# Minibinder variants against the Kelch-like protein 15 BACK domain

The target was the BACK domain of human Kelch-like protein 15.

Target sequence: CAEIMRLLDDFGVNIEGVREKLDTFLLDNFVPLMSRPDFLSYLSFEKLMSYLDNDHLSRFPEIELYEAVQSWLRHDRRRWRHTDTIIQNIRFCLMTPTSVFEKVK

Starting binder sequence: MSRRMRQSLIDLLIEAFEVSAAQISDPEIKRRLRSLLRMVRRIDAEGEENEEVDDALMEFRFEYFDIIDNL

In silico complex, binder last:
């Protein structure tokens, strides 16, 4: 009986479940992965922004996220138009509204 | 890639390919997933730790998302 119930749970949830696990792997290893040219090529602007909006990245120091984003921008000159938007998003997501207003450190 | 990071990715890819190949009925997609599964299992069994292995694992991961996103 328990095995039958487990099989029924496996169908619809397993594909989405393994997809979520692979996304979590990317987020958990975001900073080291941003050293790889294949990962930098994979990430579109939209994908990068969705990752930066994820609270999971708050566990990385802000300086490491900035360095990773600089690598992403450097990888393709067409991406440079997005620099200000991306940098502000990093600061906004990692700081309280009061901290954003104070800015500079 | 660190040894722990590589092994984690291998384990996840094996799970993803097995689960998806069992649930997806399209024979072309099923064949692609089984081919990817065979390759990851070979990497796991041989245990090589080099840049070519890491590149292949990342390519398998990107191909998996390409498959799933186009269902």
């Amino acid at each position: 009986c328990a095995e039958i119930m487990r099989l029924l749970d496996d169908f619809g949830v397993n594909i989405e479940g393994v997809r979520e696990k692979l996304d979590t792997f990317l987020l958990d290893n975001f900073v080291p992965l941003m050293s790889r040219p294949d990962f930098l090529s994979y990430l579109s602007f939209e994908k990068l922004m969705s990752y930066l909006d994820n609270d999971h990245l708050s566990r990385f120091p802000e300086i490491e996220l900035y360095e990773a984003v600089q690598s992403w921008l450097r990888h393709d000159r067409r991406r440079w138009r997005h620099t200000d938007t991306i940098i502000q998003n990093i600061r906004f997501c990692l700081m309280t509204p009061t901290s954003v207003f104070e800015k500079v450190k | 890639m660190s040894r722990r990071m590589r092994q984690s990715l291998i384990d996840l890819l094996i799970e993803a390919f097995e689960v998806s190949a069992a649930q997806i009925s399209d024979p072309e997609i099923k064949r692609r997933l089984r081919s990817l599964l065979r390759m990851v299992r070979r990497i796991d069994a041989e245990g090589e730790e080099n840049e070519e292995v890491d590149d292949a694992l990342m390519e398998f991961r990107f191909e998996y998302f390409d498959i799933i996103d186009n269902l």

All structures and outcomes described here were computed predictions, not laboratory measurements.

1. Val19→Ile, in the binder's first helix, was predicted to be neutral, and the starting design remained the baseline. Valine had rested against target Asn14 and Ile15, whereas isoleucine kept only Asn14. Although binder Gln23 and Asp69 picked up contacts elsewhere, the extra carbon brought no evident advantage.

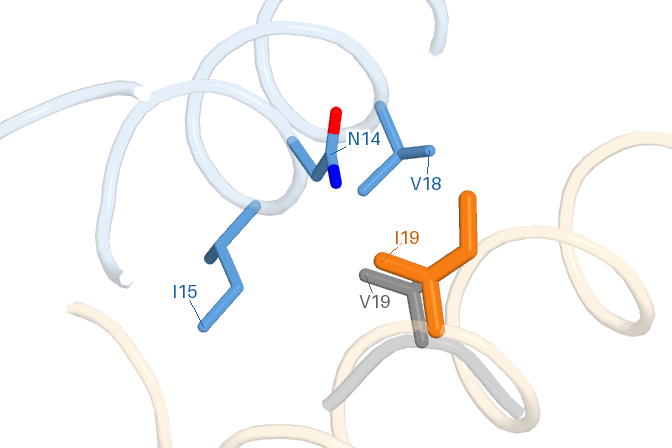
Binder Val19→Ile beside target Asn14, Ile15 and Val18, with the old side chain gray, the new one orange and target residues blue. Only one of the repeated predictions is pictured each time, with dashes for its possible hydrogen bonds; the description keeps to bonds found in a majority of the models.

2. Glu15→Asp, also in the first helix, scored level with the baseline and was not kept. The shorter acid preserved the salt bridge to target Lys21 but no longer lay against target Val18, suggesting that this nonpolar contact was dispensable.

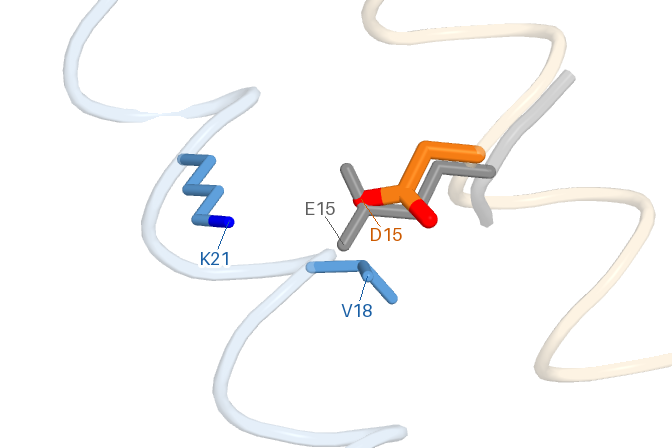
Binder Glu15→Asp with target Val18 and Lys21.

3. Gln23→Glu, late in the first helix, left the ranking about the same and was set aside. Glutamine had hydrogen-bonded to the backbone of target Asp10 and touched target Phe11 and Ile15. Glutamate stayed against Ile15 and bonded to target Asn14 instead, apparently an even exchange of polar partners.

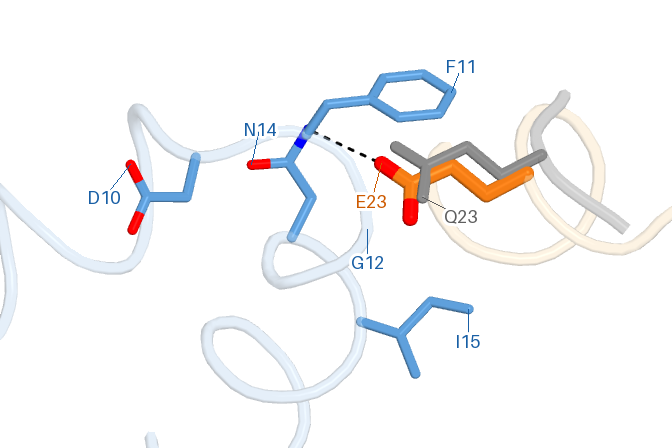
Binder Gln23→Glu among target Asp10, Phe11, Asn14 and Ile15.

4. Ser8→Thr in the first helix and Asp55→Ser in the third together ranked higher, giving a new baseline. Threonine settled against target Phe25, which serine had only grazed. Binder Asp55 had formed a salt bridge with target Arg36 but also sat near the negative charge of target Asp38; serine hardly reached either. Binder Glu51 took over the bridge, itself near Asp38. Closer packing or reduced repulsion at position 55 could have helped, but this candidate could not separate them.

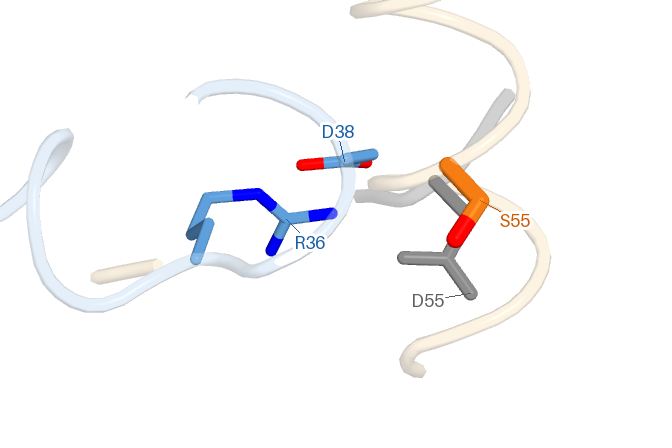
Binder Asp55→Ser near target Arg36 and Asp38.

5. Arg61→Ile, in the third helix, was predicted to stabilize the complex and was carried forward. Arginine had lain along target Leu22 and Leu26 while pairing with target Asp23. Isoleucine retained only Leu26, but binder Leu13 now met Leu22 and binder Phe65 met Leu26. A compact hydrophobic side chain probably suited this leucine patch well enough to outweigh the lost salt bridge.

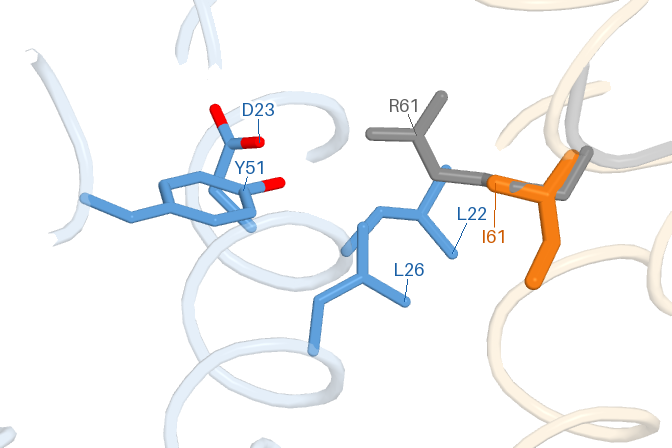
Binder Arg61→Ile with target Leu22, Asp23, Leu26 and Tyr51.

6. Gln23→Glu, applied to the updated baseline, scored neither above nor below it and was dropped. Here glutamine had bonded to the backbone of target Val13 and touched target Asn14 and Ile15, while glutamate bonded to Asn14 and touched target Phe11. The shifting partners suggested that no particular hydrogen bond was essential at this end of the helix.

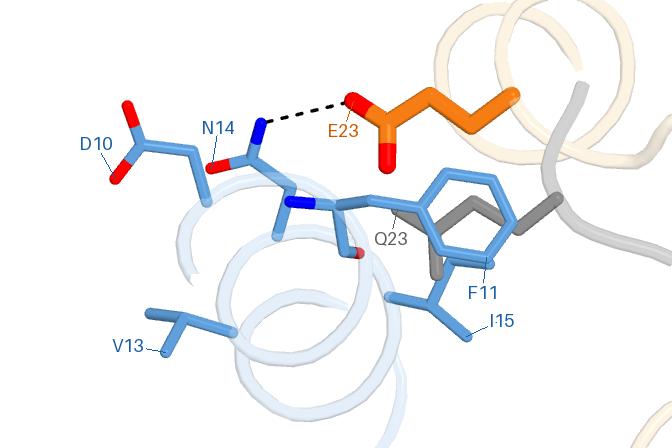
Binder Gln23→Glu beside target Phe11, Val13, Asn14 and Ile15.

7. Ile14→Lys in the first helix, combined with Ile24→Thr in the following loop, was predicted to be neutral, so the baseline stood. Neither residue at binder position 14 made lasting contact with the target. Threonine gave up the hydrophobic contact between binder Ile24 and target Ile15, while binder Gln23 gained a hydrogen bond to the Ile15 backbone, which may have compensated.

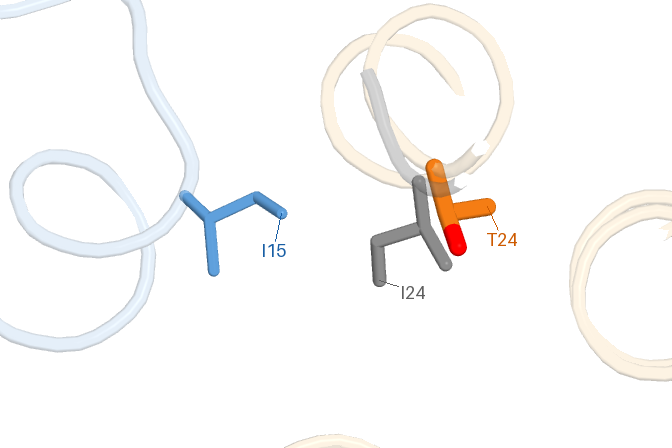
Binder Ile24→Thr next to target Ile15.

8. A candidate with Arg3→Ser and Thr8→Ser, both in the first helix, ranked alongside the baseline and was not adopted. Binder position 3 had no stable partner on the target before or after. Serine at position 8 still reached target Phe25, so the local interface was little altered.

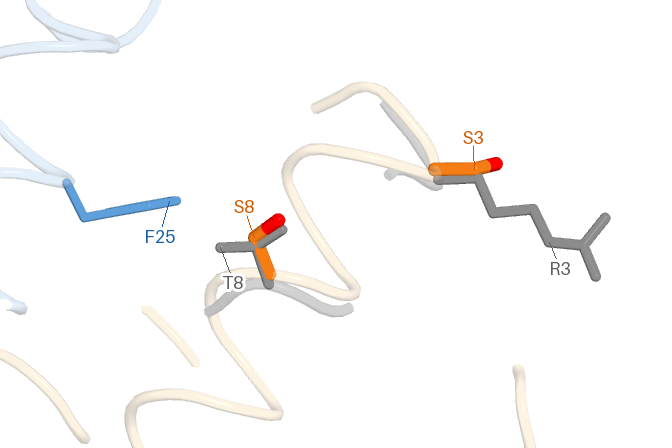
Binder Thr8→Ser and Arg3→Ser, shown with target Phe25.

9. Leu12→Trp with Leu13→Tyr, in the middle of the first helix, scored far below the baseline, and both leucines were retained. Binder Leu12 had rested on target Lys21 and Phe25. Tryptophan left Phe25, contacting target Val18, Lys21 and Leu22 and bonding to the Val18 backbone. Tyrosine lost the contact that binder Leu13 had made with Leu22, and binder Glu15 slipped off Val18. The bulky rings probably disturbed a close fit between helices, though the loss could not be assigned to either change alone.

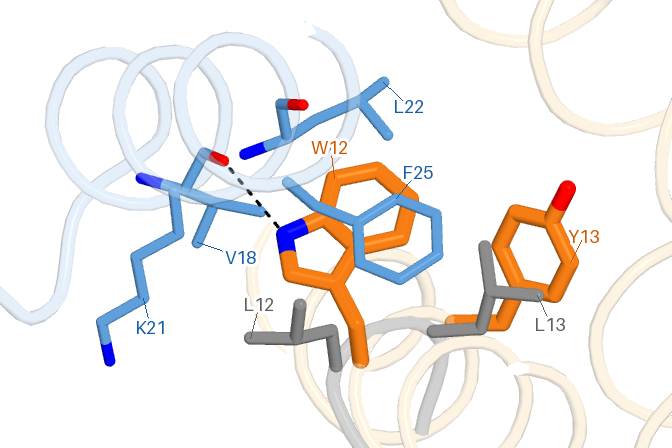
Binder Leu12→Trp and Leu13→Tyr with target Val18, Lys21, Leu22 and Phe25.

10. On its own, Thr8→Ser made no appreciable difference to the score, and threonine stayed. Both side chains lay against target Phe25, so threonine's methyl group appeared unnecessary. This pointed to Asp55→Ser as the likelier source of the gain in candidate 4, although the baseline had since changed at position 61.

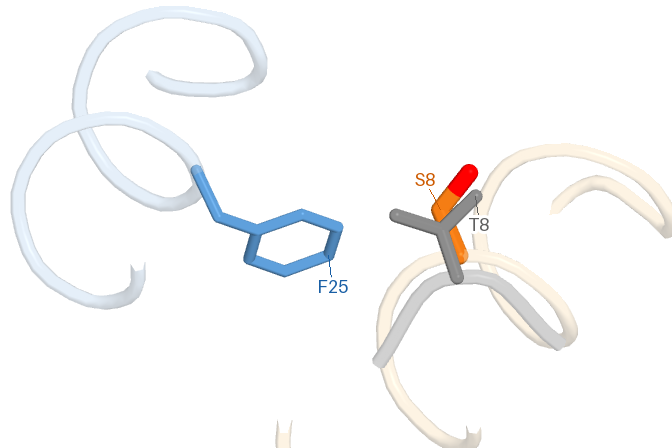
Binder Thr8→Ser beside target Phe25.

11. Ile61→Leu was comparable by the score and did not replace the baseline. Moving the side chain's branch shifted its contact from target Leu26 to target Leu22, which binder Leu13 ceased to touch. Either aliphatic residue seemed to serve this patch, consistent with hydrophobic character mattering more than exact shape.

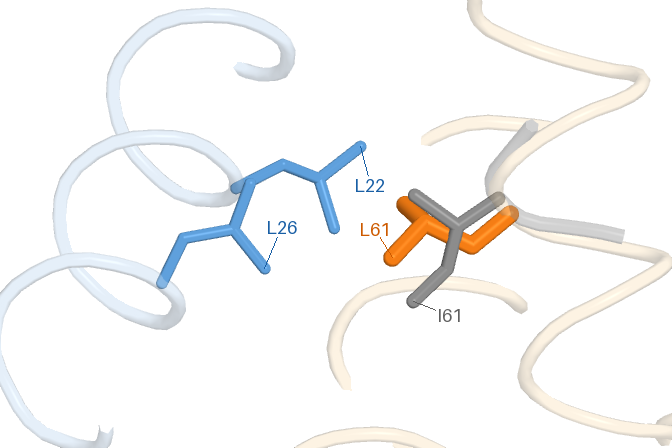
Binder Ile61→Leu with target Leu22 and Leu26.

12. Met5→Leu in the first helix and Met58→Asp in the third were jointly predicted to be neutral, and neither was kept. Leucine held on to target Phe25 and Asn29 but lost target Leu33. Binder Met58 had touched target Leu33, Asp38 and Phe39. Aspartate formed a salt bridge with target Arg36, bonded to the Phe39 backbone and lay against Phe39 and target Tyr42. Its closeness to Asp38 and the loss of binder Glu51's bridge to Arg36 may have offset those gains, but the two changes were not separated.

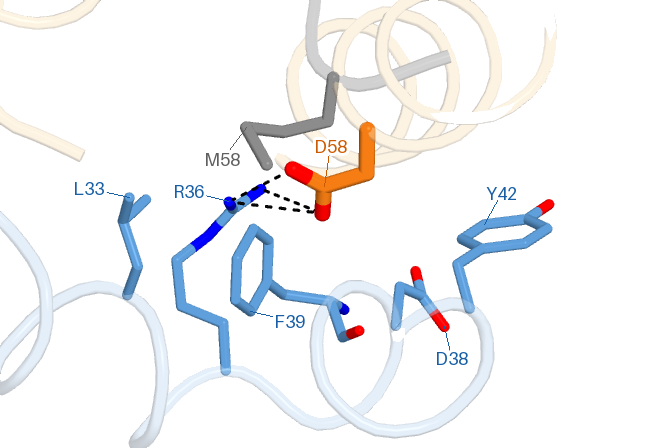
Binder Met58→Asp among target Leu33, Arg36, Asp38, Phe39 and Tyr42.

13. With Ile24→Phe in the loop, the candidate ranked slightly lower and was discarded. The ring contacted target Phe11 in place of target Ile15, and neighboring binder Gln23 lost its hydrogen bond to the backbone of target Val13. Threonine had also left Ile15 in candidate 7 without a net penalty, so accommodating the larger ring was the more plausible cost.

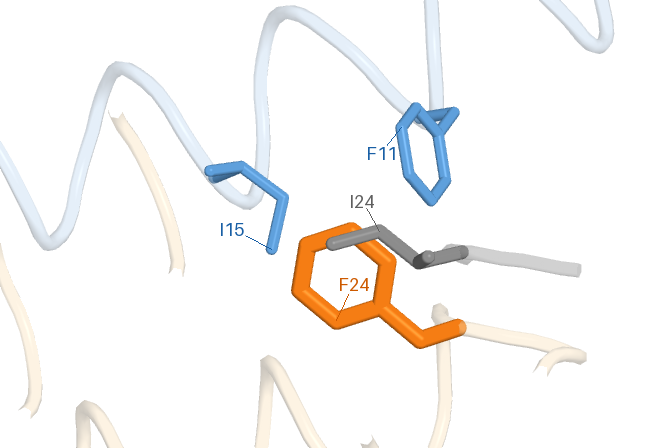
Binder Ile24→Phe near target Phe11 and Ile15.

14. Val19→Phe scored about the same as the baseline, which was kept. Valine had touched target Val13, Asn14 and Val18; phenylalanine exchanged Val18 for target Ile15. Elsewhere, binder Gln23 lost its bond to the Val13 backbone and binder Asp69 gained a salt bridge with target Lys47. As with isoleucine, added bulk here seemed tolerated but unrewarded.

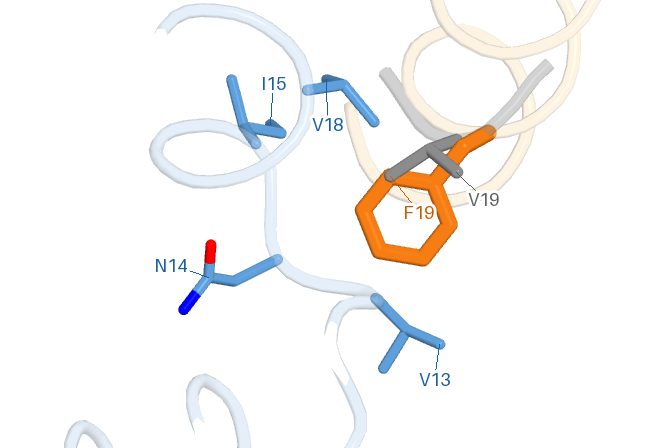
Binder Val19→Phe with target Val13, Asn14, Ile15 and Val18.

15. Ile68→Tyr, near the end of the third helix, was predicted neither to stabilize nor to destabilize the complex and was not carried forward. Tyrosine preserved the contact with target Ile15 and extended to target Glu16 and Arg19, while binder Leu13 lost target Leu22. Covering flexible, charged side chains may have added little.

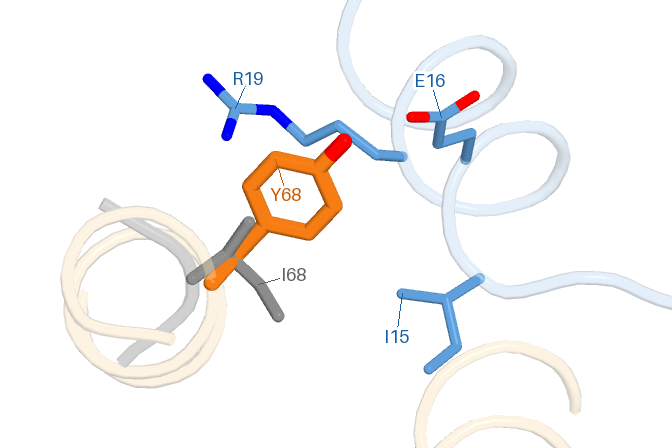
Binder Ile68→Tyr beside target Ile15, Glu16 and Arg19.

16. Met58→Val, in the third helix, was superior by the score and became the baseline. Valine gave up target Leu33, kept target Asp38 and Phe39, and added target Arg36 and Tyr42. Along the same helix, binder Glu59, Phe62 and Phe65 newly reached target Tyr42, Leu43 and Lys47, respectively. A short nonpolar side chain may have let the helix seat more closely, without the charge that aspartate had placed beside Asp38.

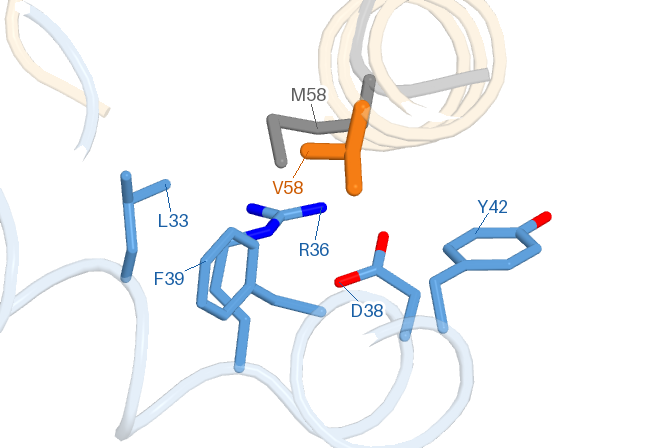
Binder Met58→Val among target Leu33, Arg36, Asp38, Phe39 and Tyr42.

Candidate 16 was the best design overall, combining Ser8→Thr, Asp55→Ser, Met58→Val and Arg61→Ile. It scored far above the starting design, and its interface was predicted with confidence.

Final binder sequence: MSRRMRQTLIDLLIEAFEVSAAQISDPEIKRRLRSLLRMVRRIDAEGEENEEVDSALVEFIFEYFDIIDNL

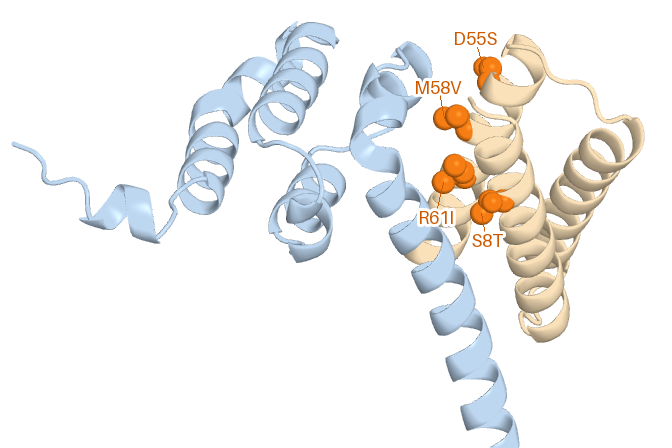
The whole final complex, with the target pale blue, the binder pale orange and side chains that differ from the start as orange spheres.

The predictions favored a largely hydrophobic face built from the binder's first and third helices. On the first, Met5, Thr8, Leu9 and Leu12 gathered around target Phe25, Leu13 met target Leu22, and Ala16 and Val19 covered target Val18. On the third, Val58 and Phe62 engaged target Phe39 and Tyr42, while Ile61, Tyr64 and Phe65 covered target Leu22 and Leu26. Binder Glu15, Glu51 and Asp69 formed salt bridges with target Lys21, Arg36 and Arg19, respectively. Several of these positions, including the third helix's aromatic residues at 62, 64 and 65, were never varied, so their importance was inferred from modelled contacts alone.

The clearest predicted preferences lay on the binder's third helix: a small nonpolar residue such as valine at 58, isoleucine or leucine over arginine at 61, and probably a small uncharged residue at 55, near target Asp38. Binder positions 8, 15, 19, 23 and 68 accepted the alternatives tried with little effect. The predictions weighed strongly against placing large aromatics at 12 and 13 together, and mildly against phenylalanine at 24. Overall, they favored compact side chains fitted to the target's hydrophobic surface over added bulk.